Biochemist: A phenylalanine ends the target chain, right where our nanobody sits.

The target is a DUF4258 domain-containing protein: MKSTRLTGHAKEQCAERGATEAEVRQAIEQGSREPAKLGRELCRFNFPFGRSWQGNVYAIKQVAPVIKEETDEIVVVTVYTFYF

The starting nanobody is: EVQLVESGGGLVQPGRSLTLSCAASGFTYSNGLMGWYRQAPGKQRELVAAIIRGTTVYADSVKGRFTISRDNAKNSIYLQMNSLRPEDTALYYCALQVIELVGGTERKYDYWGQGTQVTVSS

The two are predicted to dock like this:
């Protein structure tokens, strides 16, 4: 029942990379996790997309937050999106 | 080395069914998108169906008729094609797409099978 907090940088990356905060939270709760730099983790969760992004059509948008899990909260350090 | 081997193509009558299989070997990426694409003569290759970790997508033209599934133990995907139409005639390709983050840099890898022919004709 840890709360999840997005840093100011992570919120900016959501807007720039086409992710919503809801999608970020879903990726943390339901997604896969793998090791990232500096003791962090990369989450990944896949969303049907079927739309254009930056001039190309993609079937899947994968929302991939980088998190640091602390005692009382999960901190979202940044957010990647991958388009398949 | 990643290899994709398709099977199950053939000649069938309209309204019948066919199941395509794709076996992957050398695949170590748990977050890979596997899917089926098709190309008819004179047309561009188009996505038919794809699956990644239980998320599926379908082309509008096949929705409700085709079903993609994945068997992780066999490292394989399947395409169940029902109610086949002449318009479904094409060379069907299995594909694997992987996106990794290496040192903070996005790396994209695409792998393709050689294709299996599906022909729907009277």

Numbering runs sequentially along each chain. How is each candidate judged?

Structural biologist: Against the baseline, the best design so far. Every structure and outcome is computed, with nothing measured in a lab.

Biochemist: Do the nanobody mutations Glu100Arg and Lys108Val cost us any binding?

Structural biologist: The original CDR3 residues only graze target Arg44 and Tyr83, respectively. Predicted binding falls sharply, and no reliable pose emerges. Arginine near target Arg44 may be repelled.

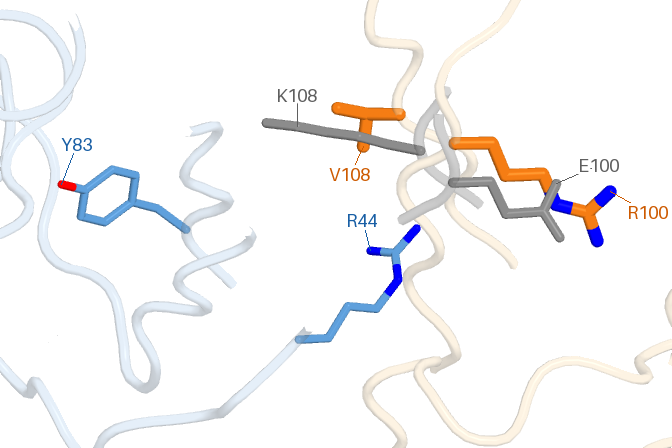
Glu100Arg and Lys108Val near target Arg44 and Tyr83, with old side chains gray, new ones orange and target residues blue. The close-ups each come from a single predicted structure, whose polar contacts are dashed; the text counts only contacts that most of the models share.

Biochemist: With Asn31His and Ile99Glu, is binding stronger or weaker?

Structural biologist: Asn31 hydrogen-bonds to target Glu34; Ile99 rests against target Phe82 and Phe84. Much weaker, the model says. Histidine loses that bond, and glutamate puts a charge against the aromatic rings, probably an unfavorable burial.

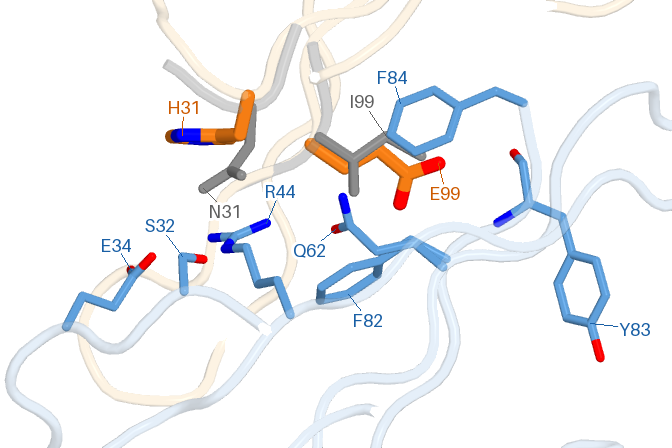
Asn31His and Ile99Glu with target Glu34, Arg44, Phe82 and Phe84.

Biochemist: Does the Gln97Val, Leu101Ile, Gly103Asn candidate bind more tightly than the baseline?

Structural biologist: Leu101 contacts target Tyr80 and Phe82; the others hardly engage. Predicted binding is far looser. Val97 reaches target Phe84, but Ile101 misses Tyr80, perhaps because it branches nearer the backbone.

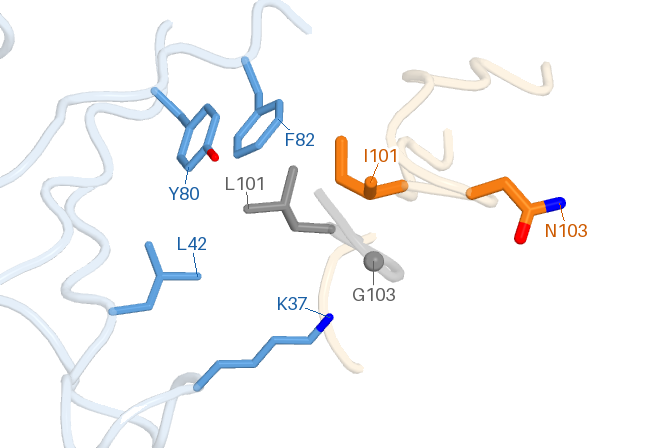
Leu101Ile and Gly103Asn with target Lys37, Tyr80 and Phe82.

Biochemist: Would Thr55Tyr, Val57Ser and Val98Phe raise or lower binding?

Structural biologist: Thr55 hydrogen-bonds to target Asn46's backbone, Val57 contacts target Pro48 and Ile60, and Val98 brushes target Phe84. Expect much lower binding. Without a dependable pose, crowding by the new rings is only a guess.

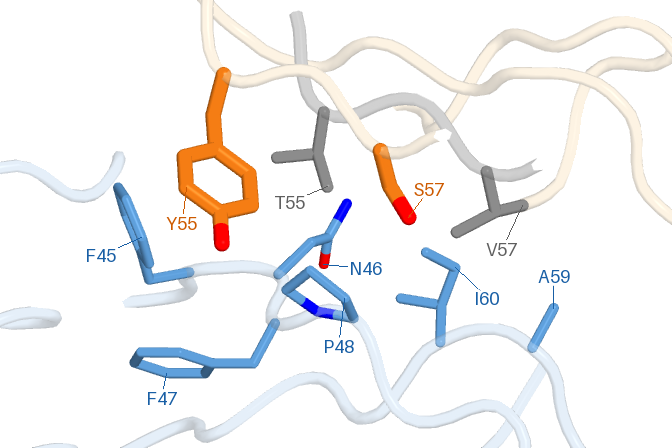
Thr55Tyr and Val57Ser near target Asn46, Pro48 and Ile60.

Biochemist: Do Ile52Asn, Arg53Gln and Val57Trp cost anything?

Structural biologist: Ile52 nestles among target Asn46, Ile60 and Phe84, Val57 also meets Ile60, and Arg53 is peripheral. The predicted cost is large. Both amides hydrogen-bond to target Asn46 and tryptophan shifts to target Gly50 and Ala59, apparently poor compensation for the lost nonpolar packing.

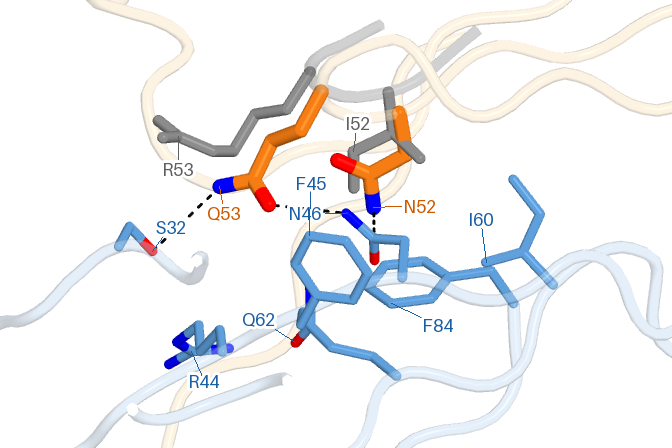
Ile52Asn and Arg53Gln with target Asn46, Ile60 and Phe84.

Biochemist: Stronger or weaker with Asn31Ser, Arg53Phe and Thr55Glu?

Structural biologist: Asn31 and Thr55 hydrogen-bond to target Glu34 and Asn46; Arg53 skims target Ser32. Far weaker in the prediction, with no trustworthy placement to explain why.

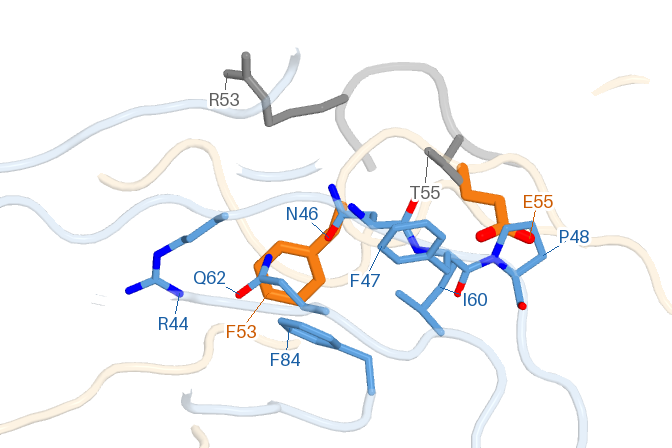
Arg53Phe and Thr55Glu, overlaid on the baseline pose, near target Arg44, Asn46 and Pro48.

Biochemist: Do Asn31Trp and Glu106Asp tighten binding?

Structural biologist: Asn31 meets target Glu34 and Arg44; Glu106 leans on target Phe82. Modelled binding loosens greatly. Those contacts survive, but binder Ile52 leaves target Ile60 and Phe84, suggesting an indirect cost.

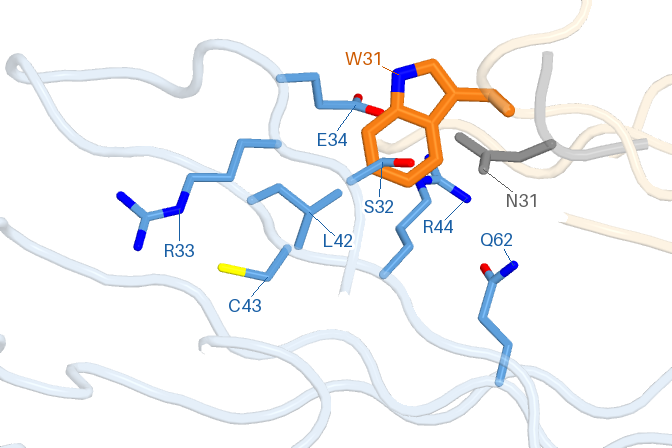
Asn31Trp beside target Glu34 and Arg44.

Biochemist: Should Leu33Tyr with Thr56Ile raise or lower binding?

Structural biologist: Leu33 lies against target Phe84; Thr56 grazes target Pro48. Expected binding drops steeply, and the pose is uncertain. Tyrosine may be too bulky there.

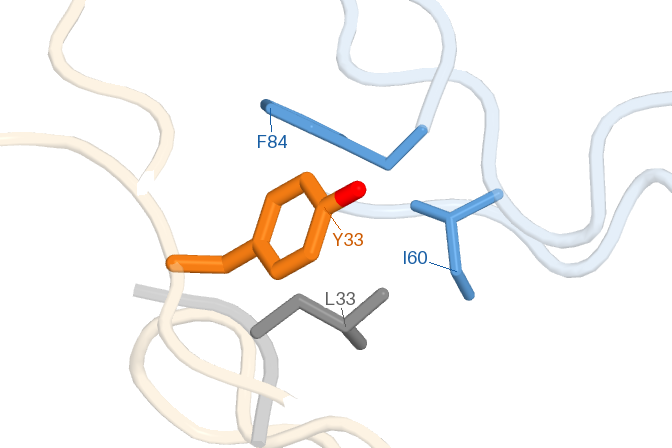
Leu33Tyr beside target Ile60 and Phe84.

Biochemist: Is there a cost to Gly32Tyr and Gly103Lys?

Structural biologist: Gly32 has no stable contact, and Gly103 brushes target Lys37. There is a predicted gain, so both mutations enter the baseline. Tyr32 just reaches target Phe84, while Lys103 has no lasting partner. Binder Asn31 gains a hydrogen bond to target Gln62 and binder Leu33 reaches target Ile60, although binder Ile99 loses its backbone bond to target Arg44. Those shifts also occur in the Leu101Ile candidate, so contacts explain little. Replacing glycines might stiffen the loops.

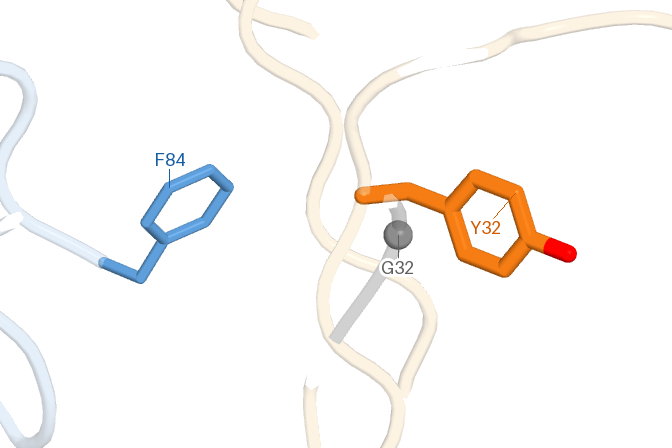
Gly32Tyr near target Phe84.

Biochemist: Val98Leu plus Glu106Tyr: stronger or weaker?

Structural biologist: Val98 skims target Phe84, and Glu106 now only skims target Thr81 and Phe82. Computed binding is much weaker. No convincing pose emerges, leaving the cause unclear.

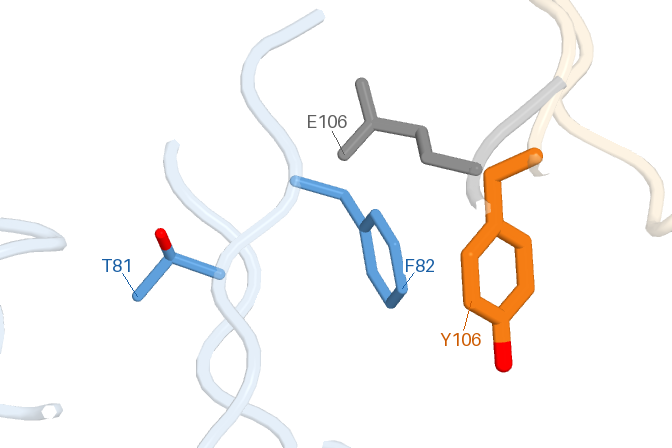
Glu106Tyr near target Thr81 and Phe82.

Biochemist: Is binding tighter with Ile52Arg, Thr55Ile and Glu106His?

Structural biologist: Ile52 contacts target Asn46, Ile60 and Phe84, Thr55 contacts target Asn46 and Pro48, and Glu106 remains marginal. Predicted binding is far looser. Placement is unreliable, but a long, charged arginine plausibly fits that largely nonpolar niche badly.

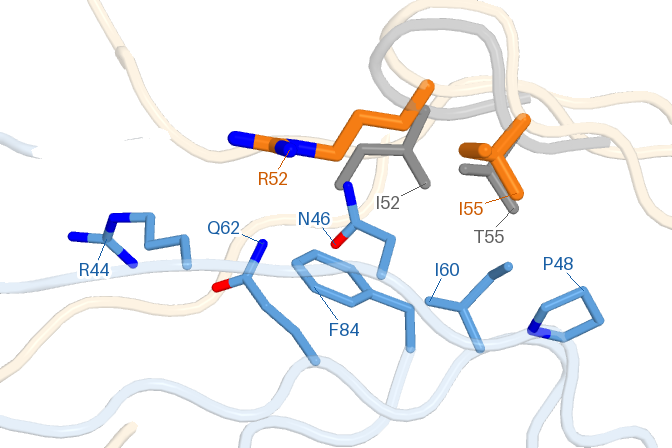
Ile52Arg and Thr55Ile, overlaid on the baseline pose, near target Asn46, Ile60 and Phe84.

Biochemist: Would Ile99Trp and Lys108Arg move binding up or down?

Structural biologist: Ile99 covers target Phe82 and Phe84; Lys108 scarcely reaches target Tyr83. Up, the model predicts, and both are carried forward. Tryptophan keeps the aromatic contacts, and both new residues hydrogen-bond to target Tyr83's backbone. Binder Glu106 also gains a salt bridge to target Arg17 and contact with target Tyr80. A broad ring and hydrogen-bond donors probably suit this aromatic strand, though neither mutation can be credited alone.

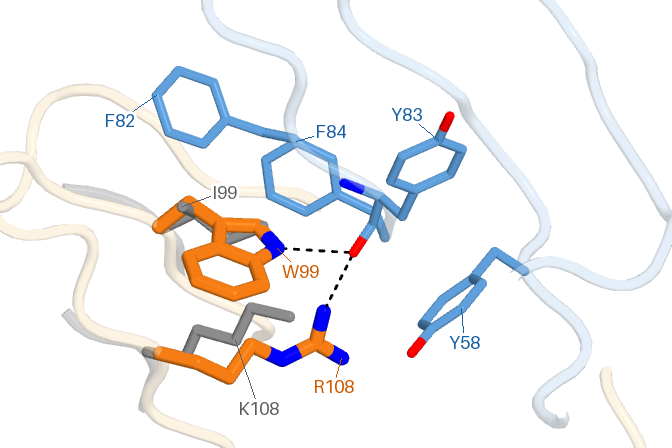
Ile99Trp and Lys108Arg with target Phe82, Tyr83 and Phe84.

Biochemist: Do Ile52Val and Glu106Asp cost us binding?

Structural biologist: Ile52 occupies its niche by target Ile60; Glu106 now engages target Arg17, Tyr80 and Phe82. The predicted loss is large. Valine keeps isoleucine's partners, but aspartate loses the salt bridge and most packing, probably because it is one carbon shorter.

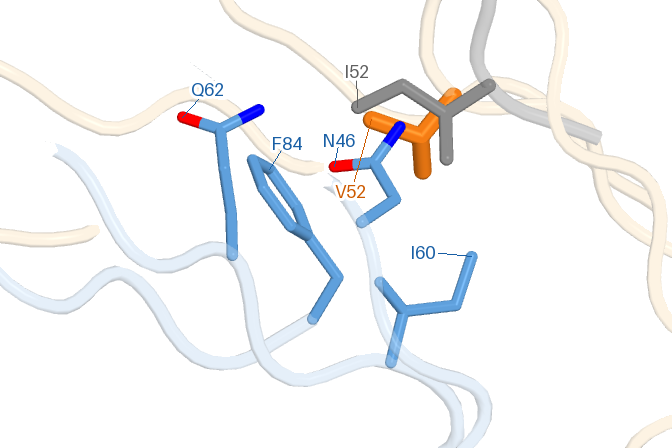
Ile52Val among target Asn46, Ile60 and Phe84.

Biochemist: Which word fits Ile52Thr with Glu106Trp, stronger or weaker?

Structural biologist: The same niche and salt bridge are involved. Weaker, as modelled, though less drastically. Threonine retains only target Ile60. Tryptophan contacts target Tyr80 and Phe82 while binder Leu101 loses both. Thinner packing and the missing charge pair could each contribute.

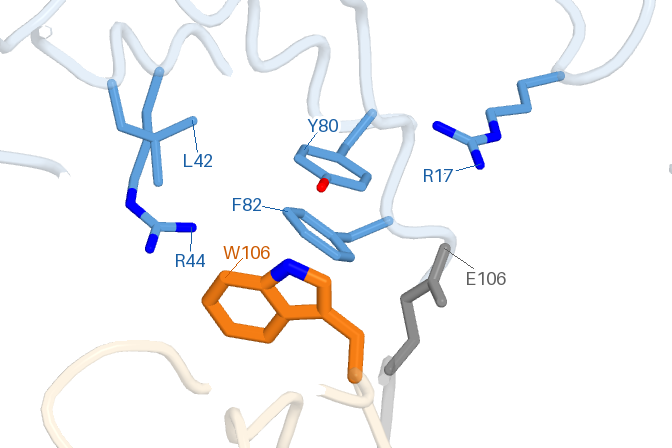
Glu106Trp with target Arg17, Tyr80 and Phe82.

Biochemist: Does the Asn31Phe, Glu106Val candidate hold more tightly?

Structural biologist: Asn31 hydrogen-bonds to target Gln62, and Glu106 pairs with target Arg17. Much less tightly, by prediction. Both replacements still pack against the target, but neither side chain can make those polar links, which likely matters.

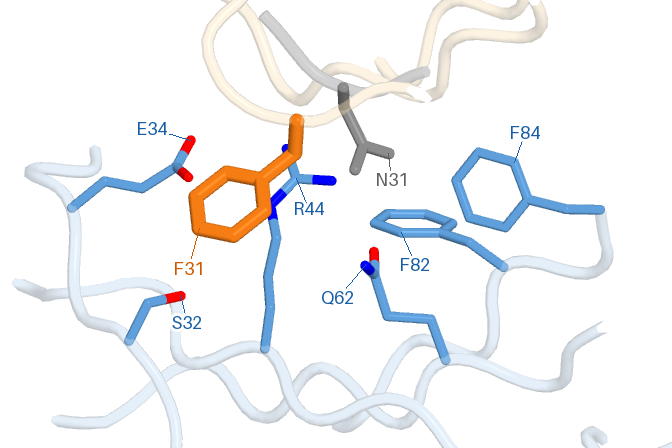
Asn31Phe near target Ser32, Arg44 and Gln62.

Biochemist: Would Ile52Leu, Val57Ser and Gln97Leu raise or lower binding?

Structural biologist: Ile52 fills its niche, Val57 meets target Pro48 and Ile60, and Gln97 now rests on target Phe84. They are expected to raise it, and all three join the baseline. Both leucines keep their predecessors' partners, while serine hydrogen-bonds to target Ala59's backbone. That bond and a greasier neighbor for target Phe84 may help. Val57Ser also appears in an earlier losing candidate, so the accompanying mutations matter.

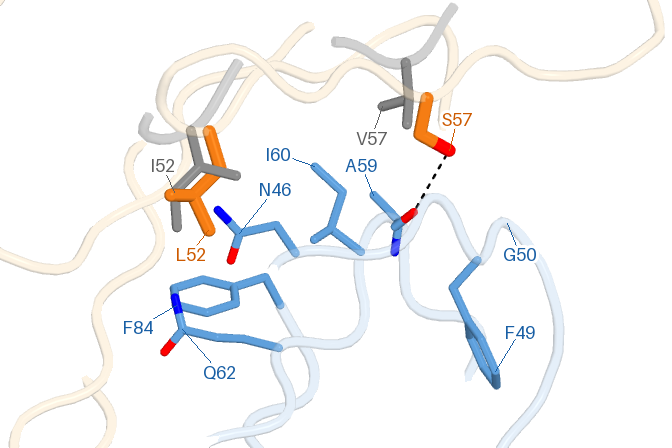
Ile52Leu and Val57Ser with target Asn46, Ala59, Ile60 and Phe84.

Biochemist: Is anything lost with Leu33Val and Trp99Thr?

Structural biologist: Leu33 contacts target Ile60 and Phe84; Trp99 spans target Phe82 to Phe84. Predicted binding suffers heavily. The smaller residues keep their packing partners, but position 99's bond to target Tyr83 disappears, along with binder Glu106's salt bridge and binder Leu97's contact with target Phe84. Bulk here may support neighboring contacts.

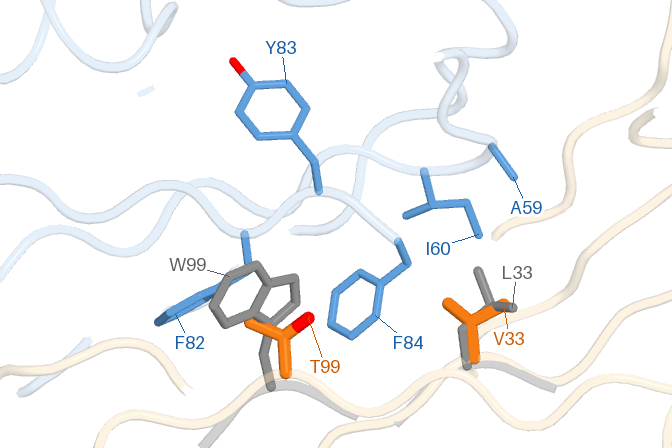
Leu33Val and Trp99Thr with target Ile60, Phe82, Tyr83 and Phe84.

Biochemist: Which design comes out best overall?

Structural biologist: The one carrying Gly32Tyr, Ile52Leu, Val57Ser, Gln97Leu, Ile99Trp, Gly103Lys and Lys108Arg. Its interface is confidently modelled, and its predicted binding far exceeds the starting nanobody's.

Its sequence is: EVQLVESGGGLVQPGRSLTLSCAASGFTYSNYLMGWYRQAPGKQRELVAAILRGTTSYADSVKGRFTISRDNAKNSIYLQMNSLRPEDTALYYCALLVWELVKGTERRYDYWGQGTQVTVSS

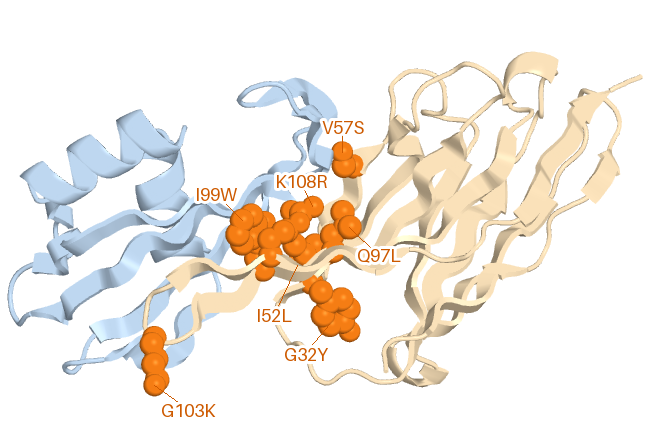
The final complex, with the target pale blue, the nanobody pale orange and mutated side chains as orange spheres.

Biochemist: So what does this target want from a binder?

Structural biologist: The predictions favor nonpolar cover for target Phe84, supplied by binder Leu33, Leu52, Leu97 and Trp99. The first two also reach target Ile60, and binder Leu101 extends the cover to target Tyr80.

Around that core, they favor well-placed polar groups on the binder: Asn31 for target Gln62, Ser57 for target Ala59's backbone, Trp99 and Arg108 for target Tyr83's backbone, and Glu106, long enough to reach target Arg17. Compact Thr55 stays against target Asn46 and Pro48.

Because the mutations come in groups, rules for single positions remain inferences. Still, the predictions argue against binders with polar or charged residues at 52, glutamate or threonine at 99, aromatic rings at 31, a resized Leu33, or a replacement for Thr55 or Glu106.